Mutational analysis of a minibinder against an addiction module component

An arginine on a target helix stood out among the many acidic side chains of the site studied here, which ran across helices and loops to the C-terminal tail. The target was an addiction module component from Pseudomonadota, possibly one domain of it, and the binder was a helical protein of 94 residues. All structures and binding effects described here were inferred by computation, and none was observed experimentally.

Target sequence: MSVSFDYDKALENPALAFDTPEAVLSQAGLSDAQKIEILRRWLFDATEIADAEAEGMEADRPLLERRVALALESLTNGNDVEPA

Starting binder sequence: SEEEERKERKLRFYLRQLLMLEKELKEDPSDPEKILKQALIYTEKYFKINPKNKDKIKKIINRIFEILDKNPELKARAKKYADLLAKLIKANSQ

Predicted starting complex, target first:
């Protein structure tokens, strides 16, 4: 059984395509460059959420942003991990 | 402006990552060298934007140094990047 992975759809909405940012790292059929682009899109989304919640919210919401950042750090050796 | 909004978004992001790195160093310091390397990188990026207010980042970094001071094994393992980070903070205390 062959399942073709839809990179463009995952890039458009990473949270629908993957349960966790770590799952992107282990996805078969993606190049490192493709993984980086998916995680960069996800980081943008997570940063928007974290910024919207910055008004006195000290919940675990920055945890998603940190998980995405950690995945990007591992692929880029810590370089260029920042929102667009 | 859009450029200043992008810069402010980056500054907030770097500070949040530094807070999480401090937490990781306190709670799960299995790789303190990697933690300090990443703290250095985010701090470098923060100062490159050259924000007016440097108090928050200095307080976070000082707390990271306090953790290392209390844990000589961690300090020894992270020494290279801790020393570079200390130099960077000193250079930006003018």
């Amino acid at each position: 059984m062959s399942v073709s992975f839809d990179y463009d759809k995952a890039l458009e909405n990473p949270a629908l395509a993957f349960d966790t940012p770590e799952a992107v790292l282990s996805q078969a059929g993606l190049s490192d460059a493709q993984k980086i682009e998916i995680l960069r899109r996800w980081l943008f989304d997570a940063t928007e959420i974290a910024d919207a919640e910055a008004e006195g919210m000290e919940a675990d919401r920055p945890l998603l942003e940190r998980r995405v950042a950690l995945a990007l750090e591992s692929l880029t050796n810590g370089n260029d991990v920042e929102p667009a | 402006s859009e450029e200043e909004e992008r810069k402010e978004r980056k500054l907030r992001f770097y500070l949040r990552q530094l807070l999480m790195l401090e937490k990781e160093l306190k709670e799960d310091p299995s790789d303190p060298e990697k933690i300090l390397k990443q703290a250095l990188i985010y701090t470098e990026k923060y100062f490159k934007i050259n924000p007016k207010n440097k108090d928050k980042i200095k307080k976070i970094i000082n707390r990271i140094f306090e953790i290392l001071d209390k844990n000589p094994e961690l300090k020894a393992r992270a020494k290279k990047y801790a020393d570079l980070l200390a130099k960077l903070i000193k250079a930006n205390s003018q």

In the starting model, that arginine, Arg66, met Gln17, Met20, Leu21 and Glu24 of the binder's first helix. On the same helix, Phe13 lay among target Leu43, Glu65, Ala69, Val81, Glu82 and Pro83, while the second helix faced target Glu73 and the tail. Each step mutated the best binder so far, termed the parent, and was judged against it.

1. After Lys10Trp and Asp28Asn, the binder was predicted to show a large loss in affinity. Lys10, in the first helix, had lain against target Glu82 and Pro83 and formed a salt bridge with Glu82, whereas Asp28, in a loop, had no lasting target contact. The variant could not be placed reliably on the target, and neither mutation could be blamed individually.

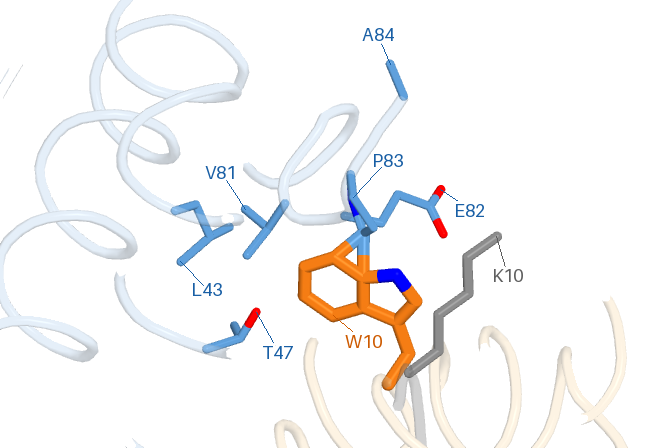
Lys10Trp near target Glu82 and Pro83, with the old side chain gray, the new one orange and target residues blue. Here and below, any dashes link polar atoms that lie close in one sampled model; some don't hold up in repeat predictions, and the text doesn't count them.

2. When introduced together, Lys10Trp and Met20Phe had essentially no effect on predicted binding, and the parent was retained. Trp10 exchanged the salt bridge for a hydrogen bond to the backbone of target Pro83. Phe20, further along the first helix, touched target Pro62 and Leu63 as well as Arg66. Binder Arg9 gained target Phe44 but lost Pro83 and Ala84, so gains and losses may have cancelled.

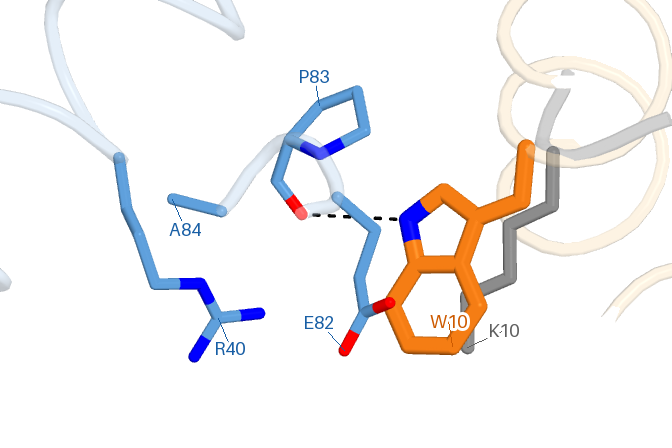
Lys10Trp beside target Arg40, Glu82, Pro83 and Ala84.

3. Computed binding after Arg9Gln, Lys10Phe and Tyr42Asp was far worse than that of the parent. Arg9 had touched target Thr47, Pro83 and Ala84, and Tyr42, in the second helix, had hydrogen-bonded to target Glu73. No dependable complex emerged. Removing positive charges and adding a carboxylate plausibly suited this acidic surface poorly.

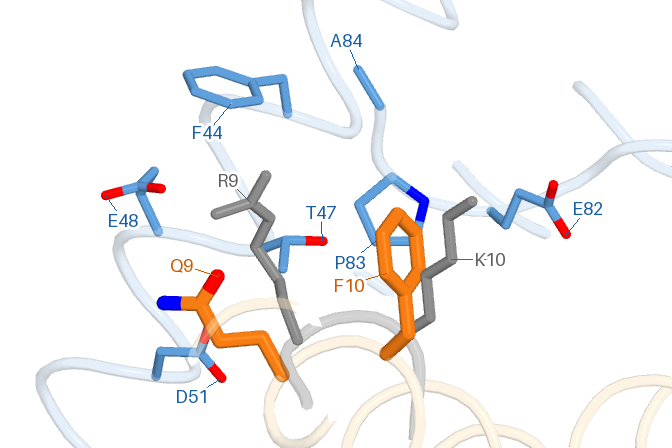
Arg9Gln and Lys10Phe, laid onto the parent's pose, near target Thr47, Glu82 and Pro83.

4. Arg16Met: a much worse binder by prediction. From the first helix, Arg16 had rested on target Ala50 and formed salt bridges with Asp51 and Glu65. The variant's position on the target was uncertain. Methionine offers a long nonpolar chain but no charge, so this single mutation suggested that the guanidinium group was needed between the carboxylates.

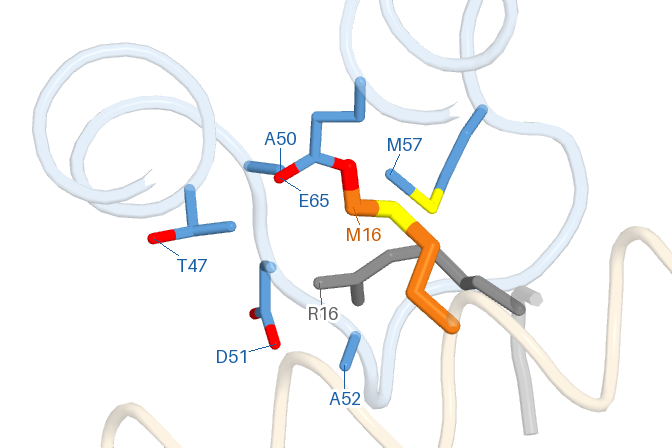
Arg16Met with target Ala50, Asp51 and Glu65.

5. After Leu21Val, Lys37Asp and Lys45Glu, the binder was expected to lose much of the parent's affinity. Leu21 had touched target Arg66; in the second helix, Lys37 had hydrogen-bonded to target Asn77, and Lys45 had paired with Asp80 and Glu82. No credible binding mode remained. Repulsion between Glu45 and the acidic tail was a likely contributor, though it was not isolated.

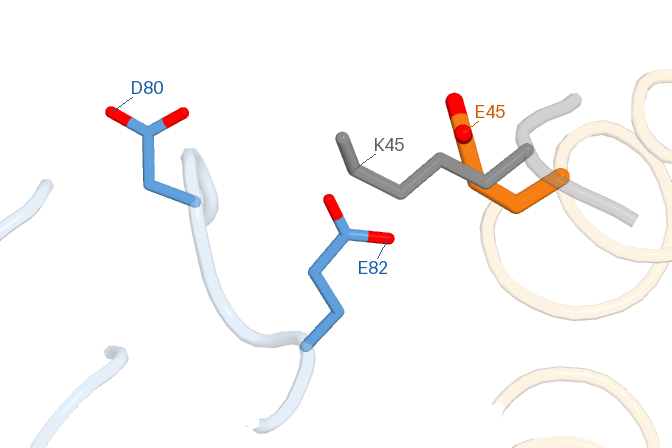
Lys45Glu with target Asp80 and Glu82.

6. Introduced together, Arg12Gln, Glu24Ala and Lys37Gln severely impaired predicted binding. Arg12 and Glu24, both in the first helix, had formed salt bridges with target Asp51 and Arg66 respectively. Neutral replacements could preserve neither bridge, which may explain why the variant found no settled placement, although the change opposite target Asn77 could also have contributed.

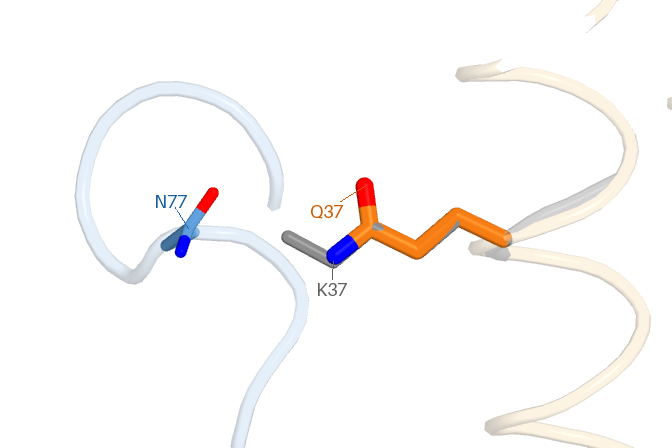
Lys37Gln, laid onto the parent's pose, beside target Asn77.

7. Modelled binding after Met20Asp was far weaker than that of the parent. Met20 had lain against target Arg66, and although aspartate might seem a natural partner for arginine, no reliable complex was obtained. The position apparently called for a side chain that could cover the arginine, which a short, strongly hydrated carboxylate does poorly.

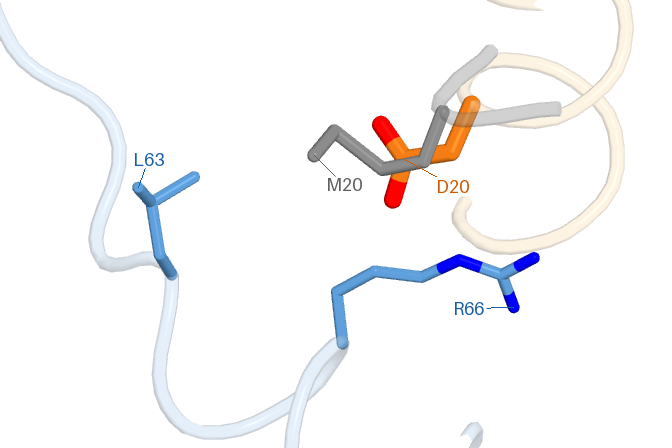
Met20Asp with target Leu63 and Arg66.

8. Leu21Tyr, Lys37Arg and Tyr42Val: a far poorer binder in the prediction. Valine could reproduce neither the reach of Tyr42 nor its hydrogen bond to target Glu73, and the other mutations placed bulkier groups near target Arg66 and Asn77. The arrangement of the complex became uncertain, leaving these possible causes unresolved.

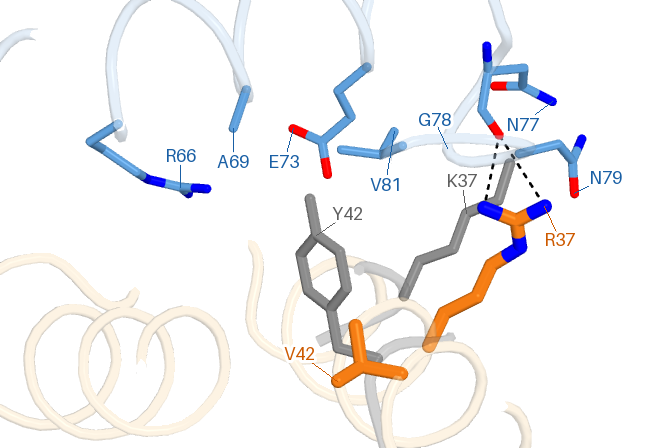
Tyr42Val and Lys37Arg near target Glu73, Asn77 and Val81.

9. After Lys23Ser and Asn53Asp, the binder showed a loss in predicted affinity. Neither position, in the first helix and a loop respectively, held a steady target contact before or after. Elsewhere, the salt bridges from binder Lys10 to target Glu82 and from Lys45 to Asp80 disappeared. A less positive binder might be less attracted to this site, but the link was indirect. The starting design remained the parent.

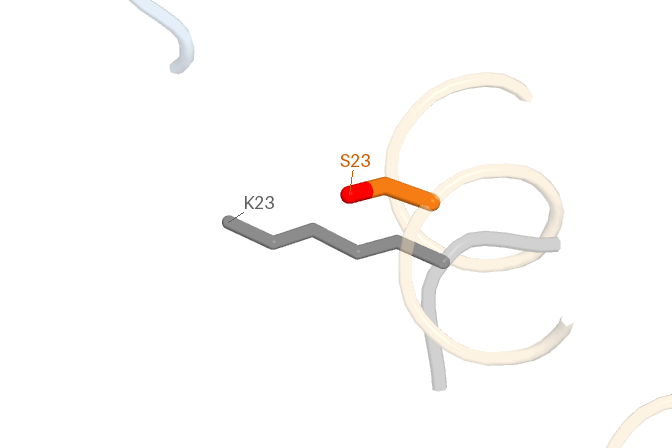
Lys23Ser, with no target residue close enough to be drawn.

10. When introduced into this binder, Met20Phe and Asn50Ala improved predicted binding, and the variant became the parent. Phe20 kept the contact with target Arg66 and added Leu63, as suits a flat ring able to lie against both arginine and aliphatic carbon. Binder Ala50, in a loop, made no steady contact, but its contribution could not be separated from that of the ring.

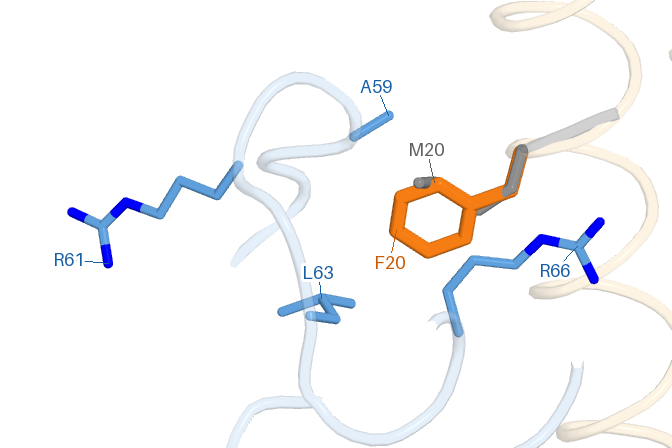
Met20Phe with target Arg61, Leu63 and Arg66.

11. Computed binding after Phe20Leu was far worse than that of the parent. The ring had covered target Leu63 and Arg66, and with leucine the binder could not be positioned with confidence. Hydrophobicity alone was evidently insufficient. Since methionine had been tolerated, the branched leucine may have lacked the necessary reach or shape.

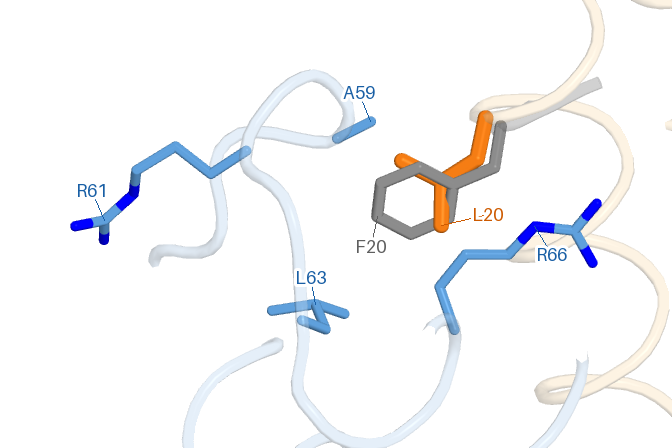
Phe20Leu with target Arg61, Leu63 and Arg66.

12. Phe13Asn and Lys45His: a much weaker binder, as modelled. Phe13 had filled the largely nonpolar pocket between the target's helices and tail, and Lys45 had paired with target Asp80 and Glu82. No trustworthy complex resulted. A small amide would leave the pocket underfilled, and a mostly neutral histidine would weaken the charge pairing; either could account for the result.

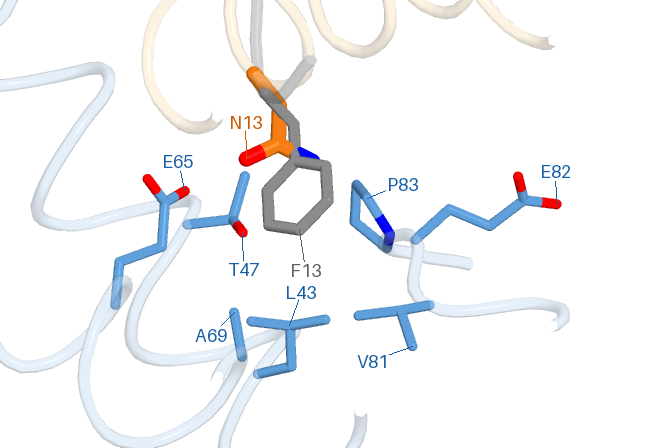
Phe13Asn, laid onto the parent's pose, among target Leu43, Ala69, Val81 and Pro83.

13. After Lys10Trp, Lys23Ser and Ala76Lys, the binder was predicted to show a gain in affinity, and all were carried forward. Trp10 again lay on target Glu82 and Pro83, trading the salt bridge for a hydrogen bond to the Pro83 backbone. Ser23 gave up a marginal contact with target Asp60, and Lys76, in the fourth helix, had no steady partner. Binder Arg12 and Arg16 gained packing against target Asp51 and Glu65. An indole suits a proline surface, but credit belonged to the combination.

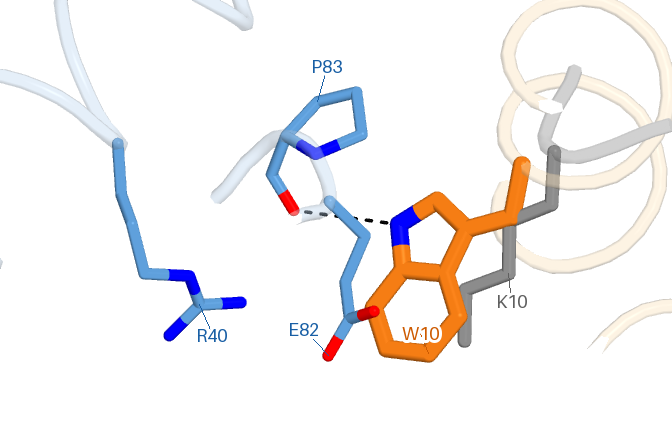
Lys10Trp with target Arg40, Glu82 and Pro83.

14. Introduced together, Phe13Trp and Arg16His greatly impaired predicted binding, and no well-defined complex was found. Tryptophan may have been too large for the pocket around target Leu43 and Ala69. Histidine, shorter than arginine and mostly uncharged, was unlikely to bridge target Asp51 and Glu65, a deficit consistent with step 4.

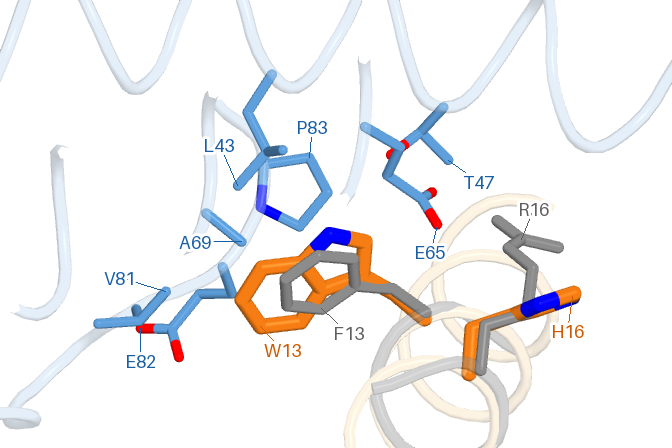
Phe13Trp and Arg16His, laid onto the parent's pose, near target Leu43, Glu65 and Pro83.

15. Predicted binding after Trp10Lys and Arg12Lys was worse than that of the parent. Lys10 recovered the salt bridge to target Glu82 but lost the hydrogen bond to Pro83. Lys12 only grazed target Asp51, against which arginine had both packed and paired. Positive charge alone thus seemed inadequate at position 12, although the reversion at position 10 may have shared the cost.

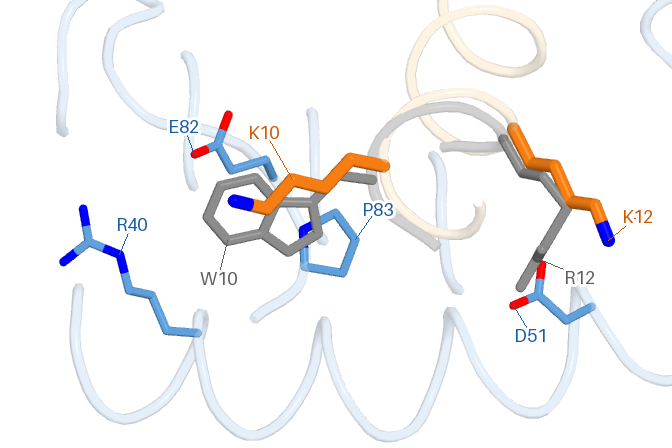
Trp10Lys and Arg12Lys with target Asp51, Glu82 and Pro83.

16. Ile57Ala: a better binder by prediction, and the next parent. This position, in the binder's third helix, had no steady target contact with either side chain, so the contacts did not explain the gain. Alanine favors helices and might have altered how the binder's own helices settled, but this remained conjecture.

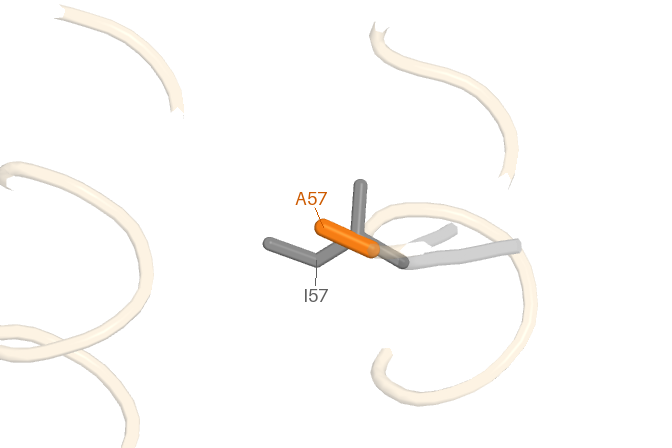
Ile57Ala, with no target residue near enough to be drawn.

17. After Phe20Val, the binder showed a large loss in computed affinity and was set aside. In this parent, Phe20 lay against target Arg61, Pro62 and Arg66, whereas valine reached only Arg66. Hydrogen bonds from binder Gln17 to Arg66 and from Ser23 to Arg61 were also lost, and new contacts made by Phe13 and Gln38 did not compensate. As with leucine, inadequate reach was a plausible cause.

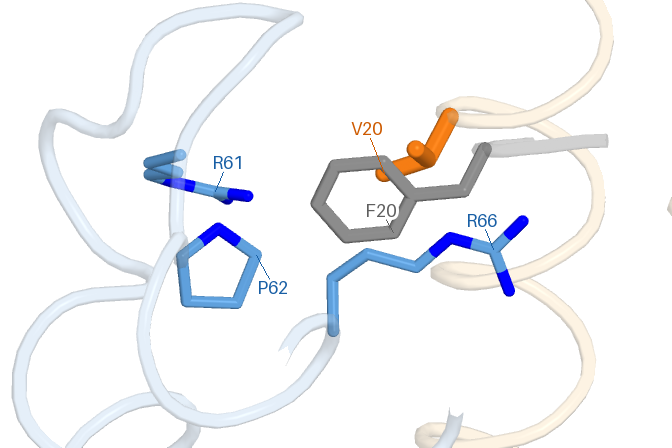
Phe20Val with target Arg61, Pro62 and Arg66.

18. When introduced into this binder, Arg12Lys, Phe13Tyr and Phe20Arg sharply impaired predicted binding, leaving no convincing placement. Lysine had already paired poorly with target Asp51, tyrosine added a hydroxyl to a largely nonpolar pocket, and Arg20 would have faced the like charges of target Arg61 and Arg66. Their separate effects were unknown.

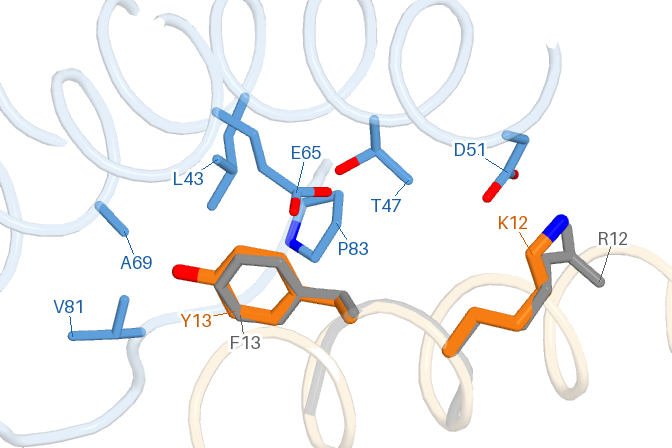
Phe13Tyr and Arg12Lys, laid onto the parent's pose, near target Leu43, Asp51 and Val81.

The best design overall was that of step 16, carrying Lys10Trp, Met20Phe, Lys23Ser, Asn50Ala, Ile57Ala and Ala76Lys. It was predicted to bind far better than the starting design, with a confidently modelled interface.

Final binder sequence: SEEEERKERWLRFYLRQLLFLESELKEDPSDPEKILKQALIYTEKYFKIAPKNKDKAKKIINRIFEILDKNPELKKRAKKYADLLAKLIKANSQ

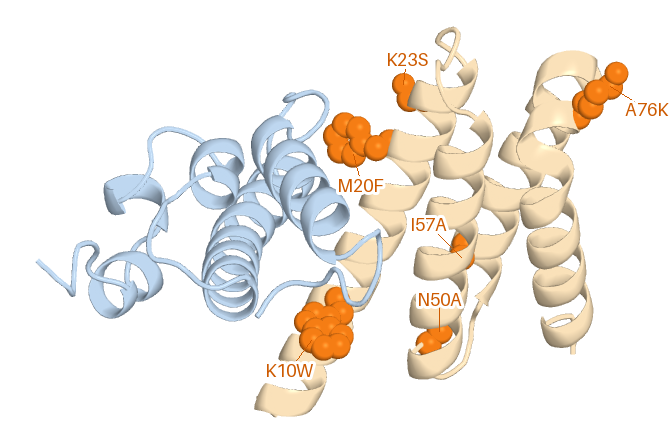
The whole final complex, with the target pale blue, the binder pale orange and side chains that differ from the start shown as orange spheres.

The predictions favored a first helix combining aromatic packing with well-placed charge. Single mutations gave the clearest evidence for arginine at binder position 16, between target Asp51 and Glu65, and phenylalanine at position 20, against target Arg66 and the preceding loop. Combined mutations supported, less directly, Phe13 in the pocket, Arg12 at target Asp51 and Trp10 on target Pro83. Binder Glu24 opposite Arg66, Tyr42 at Glu73 and Lys45 at Asp80 and Glu82 completed the polar pairing, although none was tested alone. The predictions argued against short, branched or charged side chains at position 20, against replacing Phe13 or Arg16, and against combinations that stripped positive charge from the face meeting the target's acidic residues.